# A minibinder against a dinoflagellate cyanocobalamin reductase

The surface in question was built mostly from helices and loops, with a short stretch of strand, and it mixed aromatic side chains with polar and charged ones. It belonged to a cyanide-eliminating cyanocobalamin reductase from Dinophyceae, possibly one domain of the full protein.

The target: MGGSQSTFQGFHFKEDAFDAEEFQKALSAWLTPMCLDCSRPFLIGWYNQARGTTADGTQQIQGPDDAVAYAIYSVPGYLDVVIEHYARERPSTGFIDGATDAILAQLRQALPAELEAEVVNTDAGPPYYHVQTIGNVCAEDEHLEAKDVDGDDRDDWQEDLSDQLEETRDPKMWGTESEMRRKIFGVNVHPIWGGWYSYRALIVLRKATQASLPQPKPLAFLATEDKKRILAEYNLRHQLCLWRDLADSHPPEKRYSPEEFFFFTETSPDKRRRFLEMKAAHMKAVPPPRWP

The starting binder, 77 residues long: DDDDDDDDDLTDEEIEKIKAYYKKNLGIDDEDALDALIEFARENRKKYRKYFKKNGGPPPFFFFGDSDKMNDALSDD

Folding the sequences together gives this model.
């Protein structure tokens, strides 16, 4: 009888001997042809403890506290995958999610059944997960908040930025007595990609537990002046994408192309559809799906 | 309500700094393309302001990343 061993991209599932870092390598190898990658491993207990009882509409991850999980994120180049999917399937809506969901379906089929993996598109909720917390607890990226800015002038810098935000945030939209008008939102920055990436999915391996997995210290690679500029641009002018590339001390490996900049930030479904139709019309042959 | 949309407009000096950044980091050399990209980003800002006014606050997934859900929520349709 063939197929007696559970394998995935060279990874062999062994009862009593799950290796979260070896699975990470296999998952990454499966994802990278599609301009996706995965996070470092984390235990769902780390995420759930960090979220606690927060009432922001995000949910706890269900499963054993020591179950191993990963996030999946897109990197520059993913627009080509979205275009190829559009050319094949011509979805009327869900252009990014359509491509993502097709990939996740194939991943579910490829993963050994013994893992009892749950694969969730984090953009499609519910359930909604706080992807910034995922990146923080596994040290995949640096989660910046105002409190993370070091230096004697931090309080003055923070007050000045909060004043600028309050001037631009209409009380009718943000609340008349709300601290939200002054709130400096946190942002995640990746040591390889800067801000040029987006979380797309969560994988929970319900039968792969590794209580001994050491939790890394939160990642901290940004210089103080970079932190200030990133937080300011993210909060004041998010849509200009300047925040994605303000880590001068640690420049990103790759950025969105101008077409990716357009497509991933264009809010009109009709303009996004017209763009995809134009790209599909210029293809002489639609390539096959990139998954194995 | 359209008159209120101009409170946060970028100055000419800010626009030139943004263009310099896009040339350096996105590799865009054509001035018409730079003008179009700046105008595109300003229109997205107007859509954010319109959404906030209509719905009393930011979308629940604001700042989570580039997604269909975020973009569809900001659509006028």
């Amino acid at each position: 009888m063939g197929g007696s061993q559970s394998t995935f991209q060279g990874f062999h599932f062994k009862e009593d001997a799950f290796d979260a870092e070896e699975f990470q390598k296999a998952l990454s190898a499966w994802l990278t042809p599609m301009c996706l990658d995965c996070s470092r491993p984390f235990l769902i207990g780390w995420y759930n403890q960090a979220r606690g009882t927060t009432a922001d509409g995000t949910q706890q991850i269900q499963g054993p506290d020591d179950a191993v999980a990963y996030a999946i994120y897109s990197v520059p180049g993913y627009l080509d995958v979205v275009i190829e999917h559009y050319a094949r399937e011509r979805p009327s809506t869900g252009f990014i999610d359509g491509a993502t969901d097709a990939i996740l379906a194939q991943l579910r089929q490829a993963l050994p059944a013994e893992l009892e993996a749950e694969v969730v598109n984090t953009d499609a909720g519910p359930p909604y997960y706080h992807v910034q917390t995922i990146g923080n607890v596994c040290a995949e990226d640096e989660h910046l908040e105002a409190k993370d800015v070091d230096g004697d002038d931090r309080d003055d810098w923070q007050e000045d930025l909060s004043d600028q935000l309050e001037e631009t945030r209409d009380p009718k939209m943000w609340g008349t007595e709300s601290e939200m008008r002054r709130k400096i939102f946190g942002v995640n920055v990746h040591p390889i990609w800067g801000g040029w990436y987006s979380y797309r999915a969560l994988i929970v391996l319900r039968k792969a537990t590794q209580a001994s997995l050491p939790q890394p210290k939160p990642l901290a690679f940004l210089a103080t002046e970079d932190k200030k500029r990133i937080l300011a641009e993210y909060n004041l002018r998010h849509q200009l994408c300047l925040w994605r590339d303000l880590a001068d001390s640690h420049p990103p490996e790759k950025r969105y192309s101008p077409e990716e900049f357009f497509f991933f930030t264009e809010t009109s479904p009709d303009k996004r559809r017209r763009f995809l139709e134009m790209k599909a019309a210029h293809m002489k042959a639609v390539p096959p799906p990139r998954w194995p | 309500d359209d008159d209120d949309d101009d409170d946060d407009d970028l100055t000419d000096e800010e626009i030139e700094k943004i263009k310099a950044y896009y040339k350096k980091n996105l590799g865009i050399d054509d001035e018409d393309a730079l003008d179009a990209l700046i105008e595109f980003a300003r229109e997205n800002r107007k859509k954010y302001r319109k959404y906030f006014k209509k719905n009393g606050g930011p979308p629940p997934f604001f700042f989570f990343g580039d997604s269909d859900k975020m973009n569809d929520a900001l659509s006028d349709d």

Every structure here, and every gain, loss or tie in binding, was computed rather than measured. Each variant was compared with its parent, the best design up to that point. The first parent, the starting binder, could not be placed reliably on the target.

## 1. Lys47Ile

With Lys47Ile, the binder was predicted to bind worse. The mutation traded a positive charge in its second helix for a branched hydrocarbon. Neither version docked convincingly, so contacts offered no explanation.

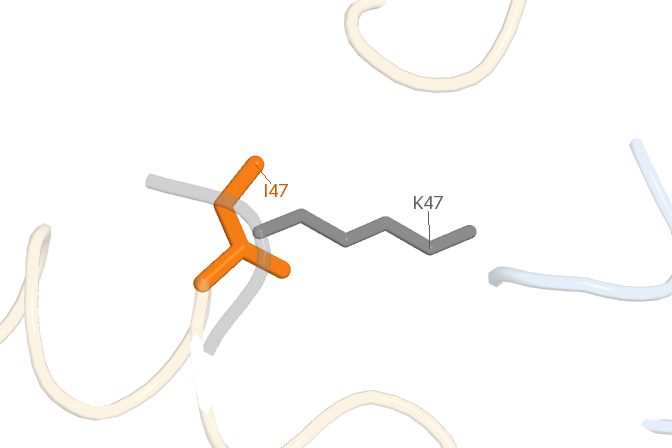
Lys47Ile, with the old side chain gray and the new one orange; no target residue, otherwise blue, is near enough to appear. Here and below, any dashes link polar atoms that lie close in one sampled model; the text follows the consensus of the predictions, so the two can differ.

## 2. Phe52Ile

When Phe52Ile was introduced, predicted affinity fell. This second-helix position stayed hydrophobic but lost its ring, and the binder's placement remained uncertain.

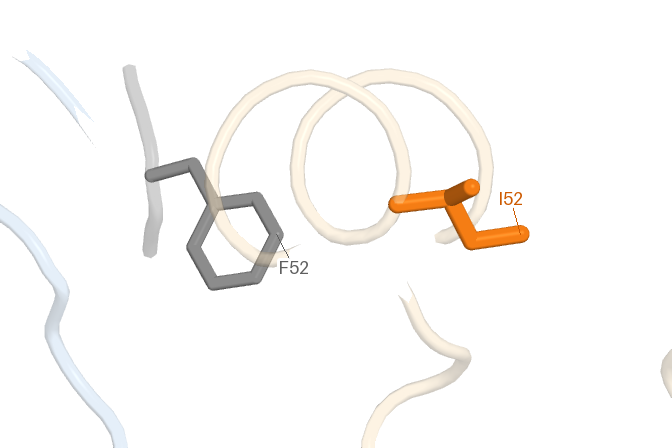
Phe52Ile, with no target residue in range.

## 3. Asp66Gln

With Asp66Gln in place, the modelled binder plausibly bound less well. A loop lost a negative charge, but without a trustworthy complex I could not trace the effect to any contact.

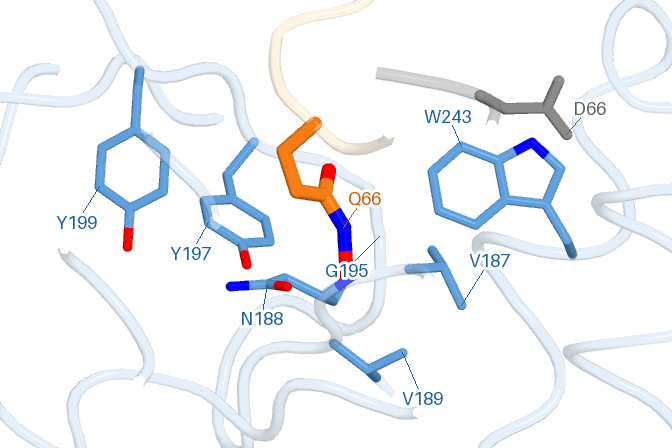
Asp66Gln, with target residues including Tyr197, Tyr199 and Trp243.

## 4. Asn25His

As for Asn25His, the binder ended up worse in the prediction. A small amide in its first helix became a bulkier ring, and still no binding mode emerged.

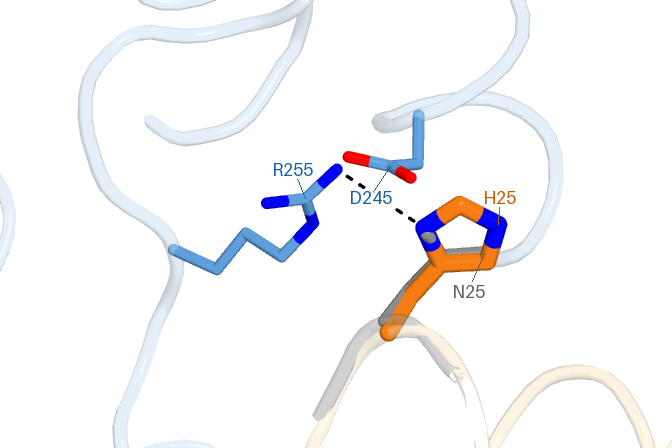
Asn25His, with the target's Asp245 and Arg255.

## 5. Asp68Val

Introducing Asp68Val lowered the computed affinity. Valine removed a charge from the binder's fourth helix and is a modest helix former, but the docking was too doubtful to assign a cause.

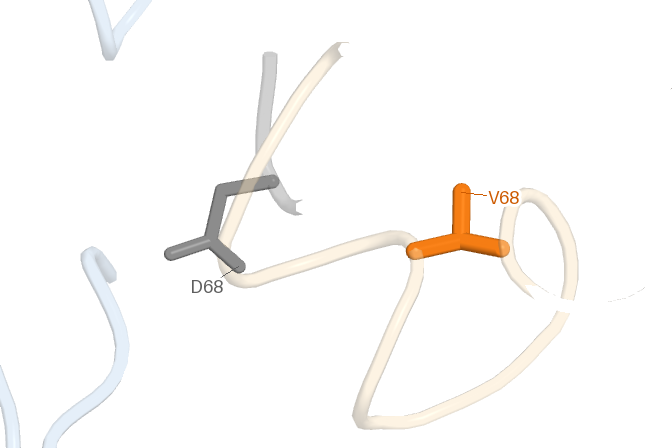
Asp68Val, with no target residue close by.

## 6. Lys69Ser

Lys69Ser left a binder expected to bind more weakly. Next door in the same helix, a long cation became a short hydroxyl side chain. The complex stayed unresolved, and the starting binder remained the parent.

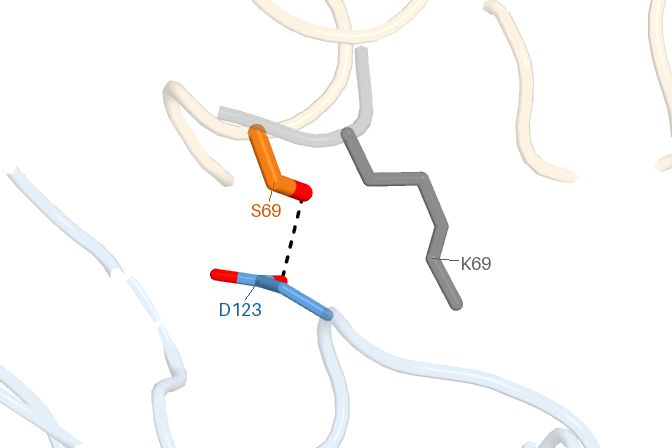
Lys69Ser, with the target's Asp123.

## 7. Phe40Gln

With Phe40Gln, the binder came out better in the prediction, and it now settled into a credible position. From the second helix, Gln40 hydrogen-bonded to the backbone of the target's Phe262 and to Thr265 and Glu266, resting against those last two as well.

An amide can both donate and accept hydrogen bonds, while a phenyl ring makes no conventional ones. I inferred that this polar spot helped fix the binder's orientation. This variant became the parent.

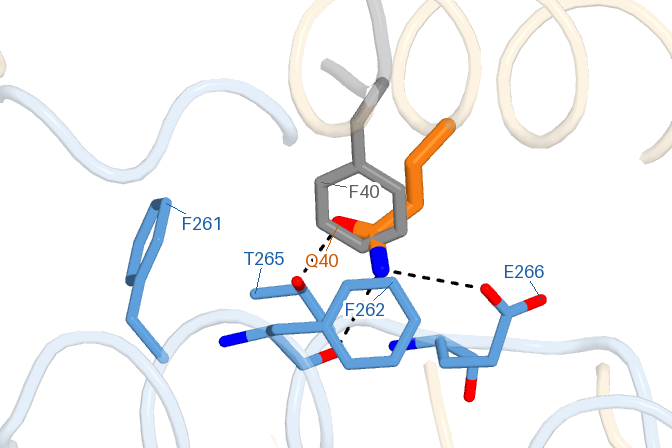
Phe40Gln, with the target's Phe261, Phe262, Thr265 and Glu266.

## 8. Gly56Trp

Once Gly56Trp was introduced, predicted affinity dropped. In the parent, this loop glycine just grazed the target's Met173; with tryptophan, the binder no longer docked reliably. Perhaps the loop needed glycine's flexibility, or had no room for a large ring.

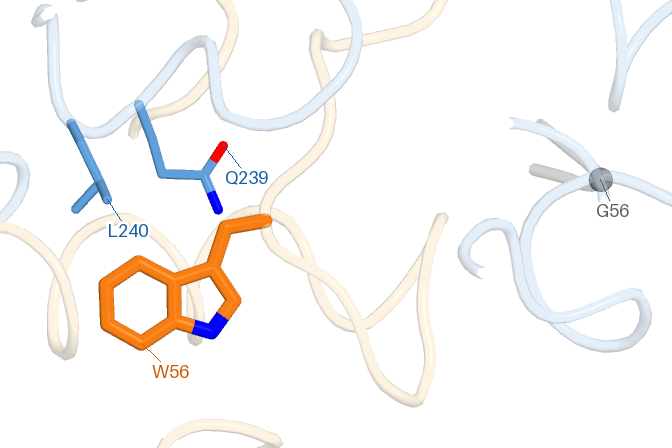
Gly56Trp laid onto the parent's pose, with the target's Gln239 and Leu240.

## 9. Leu26Arg

With Leu26Arg in place, the binder was expected to bind far worse. Leu26, in the first helix, had nestled against the target's Trp196, Arg255 and Phe261. With arginine there, the whole placement became doubtful. The site probably wanted a compact, nonpolar side chain, and arginine is long and charged.

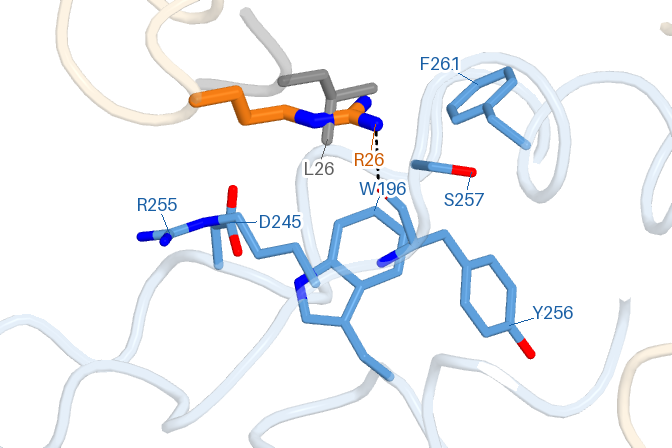
Leu26Arg, with target residues including Trp196, Arg255 and Phe261.

## 10. Phe64Asn

As for Phe64Asn, the modelled binder bound better. Phe64, in the third helix, had leaned on the target's Thr58 and His130. Asn64 instead hydrogen-bonded to Asp123 and the Thr122 backbone, touched Val131, and paired its own backbone with that of the target's strand residue Tyr199.

Elsewhere, the binder's Pro58 met Phe185, Phe62 met Tyr234, and Asp66 gained a backbone hydrogen bond with Ser198. Its Asn44 let go of Thr267, and its Phe52 of Met173. The small amide seemed to let this segment fit along the strand. The mutation was carried forward alongside Gln40.

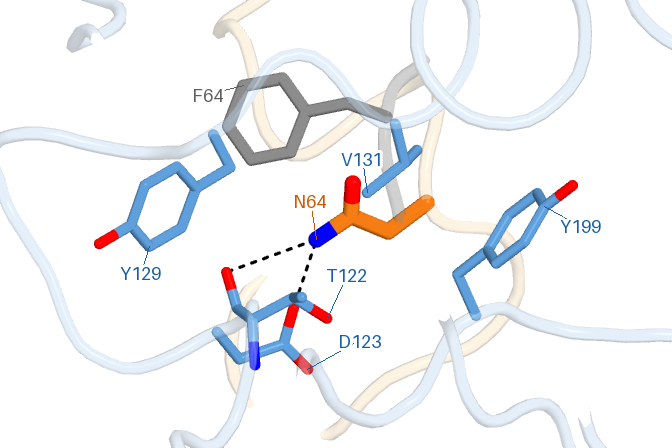
Phe64Asn, with target residues including Thr122, Asp123, Val131 and Tyr199.

## 11. Ser75Leu

With Ser75Leu introduced, computed affinity declined. Ser75, in the fourth helix, had only brushed the target's Thr267 and Pro269. Leucine pressed against both, and against Ser268, but the binder shifted.

Its Gln40 and Asn44 gained hydrogen bonds to Glu266 and Thr267, while its Tyr21 lost one to Asp245, Leu26 left Arg255, and Pro58 left Phe185. Tighter local packing apparently came at a cost to the wider fit.

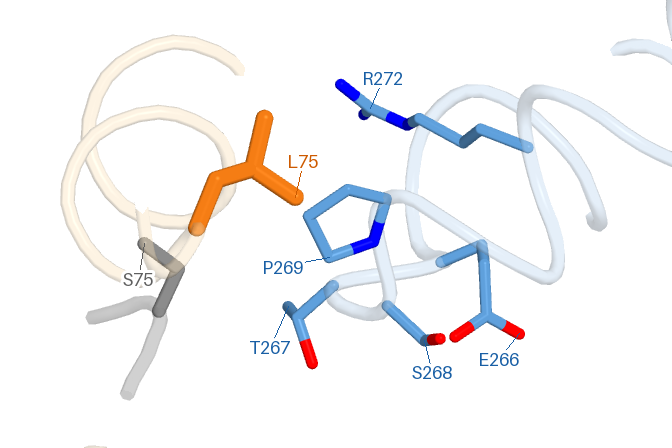
Ser75Leu, with target residues including Thr267, Ser268 and Pro269.

## 12. Lys47Thr

The Lys47Thr variant plausibly bound less well, by the prediction. Threonine kept both the hydrogen bond and the packing that lysine had made with the target's Thr267. The binder's Asn44 also reached Thr267, and its Asn71 reached Pro269.

The losses lay farther off: the binder's Pro60 parted from Tyr128, Phe63 from Gln132, and Asn64 from the Thr122 backbone. That loosening may have mattered, since the local contacts did not explain the result.

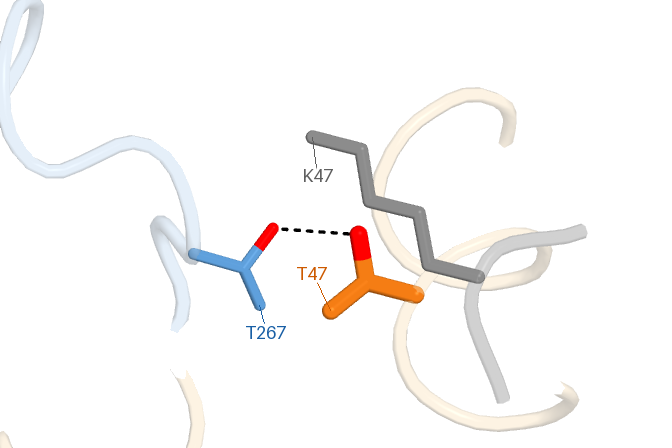
Lys47Thr, with the target's Thr267.

## 13. Leu26Lys

With Leu26Lys, the binder ended up far worse in the prediction. Leucine's packing against the target's Trp196, Arg255 and Phe261 gave way to an unreliable placement. Lysine is slimmer than arginine, yet it too presumably suited this aromatic patch poorly.

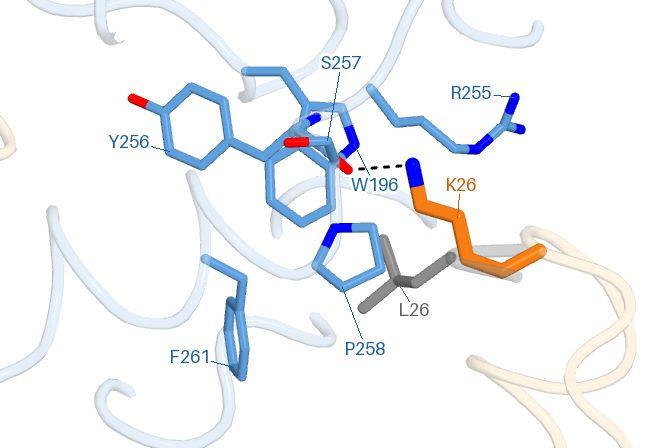
Leu26Lys, with target residues including Trp196, Arg255 and Phe261.

## 14. Leu26Tyr

When Leu26Tyr was introduced, predicted affinity fell steeply. Again the fit against the target's Trp196, Arg255 and Phe261 was replaced by uncertain docking. Tyrosine is uncharged, so charge alone could not explain the pattern. All three replacements were larger and more polar than leucine, suggesting a snug, greasy site.

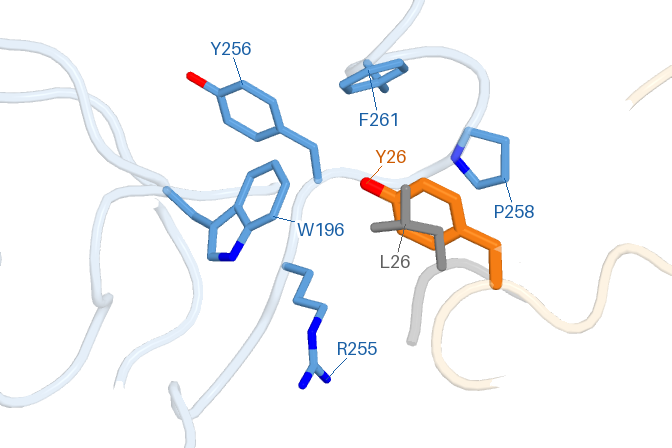
Leu26Tyr, with target residues including Trp196, Pro258 and Phe261.

## 15. Tyr21Phe

With Tyr21Phe in place, the binder was expected to bind better. Tyr21, in the first helix, had lain against the target's Leu242 and Asp245 and hydrogen-bonded to the latter. Phenylalanine kept the packing and gave up that bond.

The binder's Asn44 regained its hydrogen bond to Thr267, while packing was lost between its Leu26 and Arg255, Lys47 and Thr267, and Phe62 and Tyr234. The contacts did not clearly explain the gain; perhaps the hydroxyl cost more to strip of water than its bond repaid. This variant became the parent.

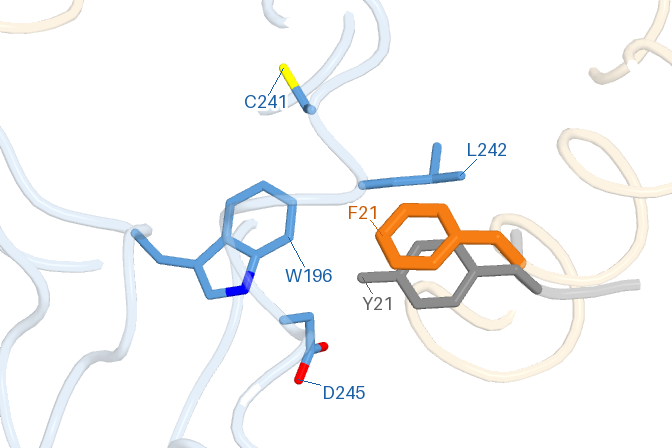
Tyr21Phe, with the target's Trp196, Cys241, Leu242 and Asp245.

## 16. Asn25Lys

As for Asn25Lys, predicted binding was about as good as before. Asn25 had touched and hydrogen-bonded to the target's Asp245. Lysine formed salt bridges with Asp245 and Asp248, hydrogen-bonded to the Asp245 backbone, and met Arg255 through packing and a backbone hydrogen bond. It also brought its charge close to that arginine's, so attraction and repulsion may have cancelled. The parent was kept.

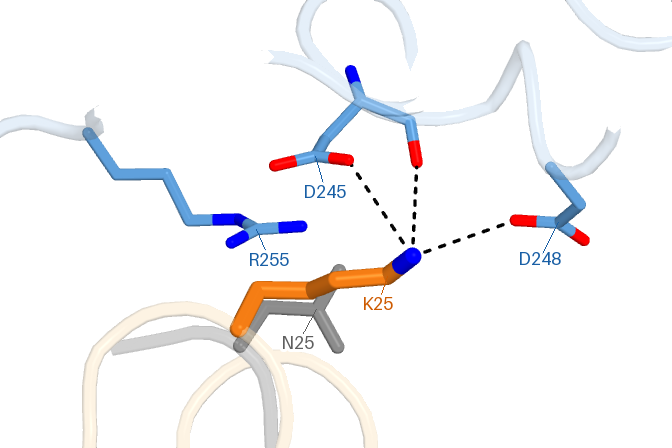
Asn25Lys, with the target's Asp245, Asp248 and Arg255.

## What this target wanted

The best design carried Tyr21Phe, Phe40Gln and Phe64Asn. It was predicted to bind far better than the start, with a confidently modelled interface.

Its sequence: DDDDDDDDDLTDEEIEKIKAFYKKNLGIDDEDALDALIEQARENRKKYRKYFKKNGGPPPFFFNGDSDKMNDALSDD

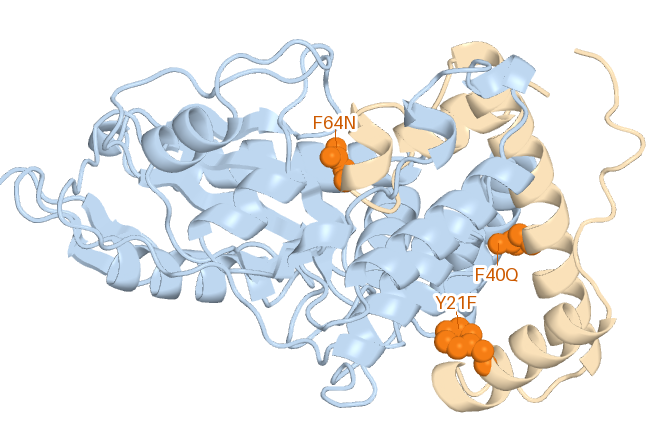
The final complex, with the target pale blue, the binder pale orange and the mutated side chains as orange spheres.

The predictions favored nonpolar side chains on the binder's first helix: phenylalanine at 21 against the target's Leu242 and, above all, leucine at 26 against Trp196 and Phe261. They favored amides over aromatic rings at 40 and 64, where glutamine bonded to the target's Phe262 backbone and Thr265, and asparagine to the Thr122 backbone and Asp123.

The final model also used the binder's Phe61, Phe62 and Phe63 against Tyr128, His238 and Phe185, respectively. Its Asp66 formed a salt bridge with Arg244, its Asp68 and Asp72 did so with Arg272, and its Lys69 hydrogen-bonded to Tyr128. None of these was varied once the binder had a reliable placement, so their importance was less certain.

The predictions argued against larger, more polar residues at binder position 26, tryptophan at 56, leucine at 75, and isoleucine or threonine for Lys47. Extra salt bridges from position 25 brought no clear gain. What they favored was a side chain that suited its own patch while preserving the fit across the rest of the surface.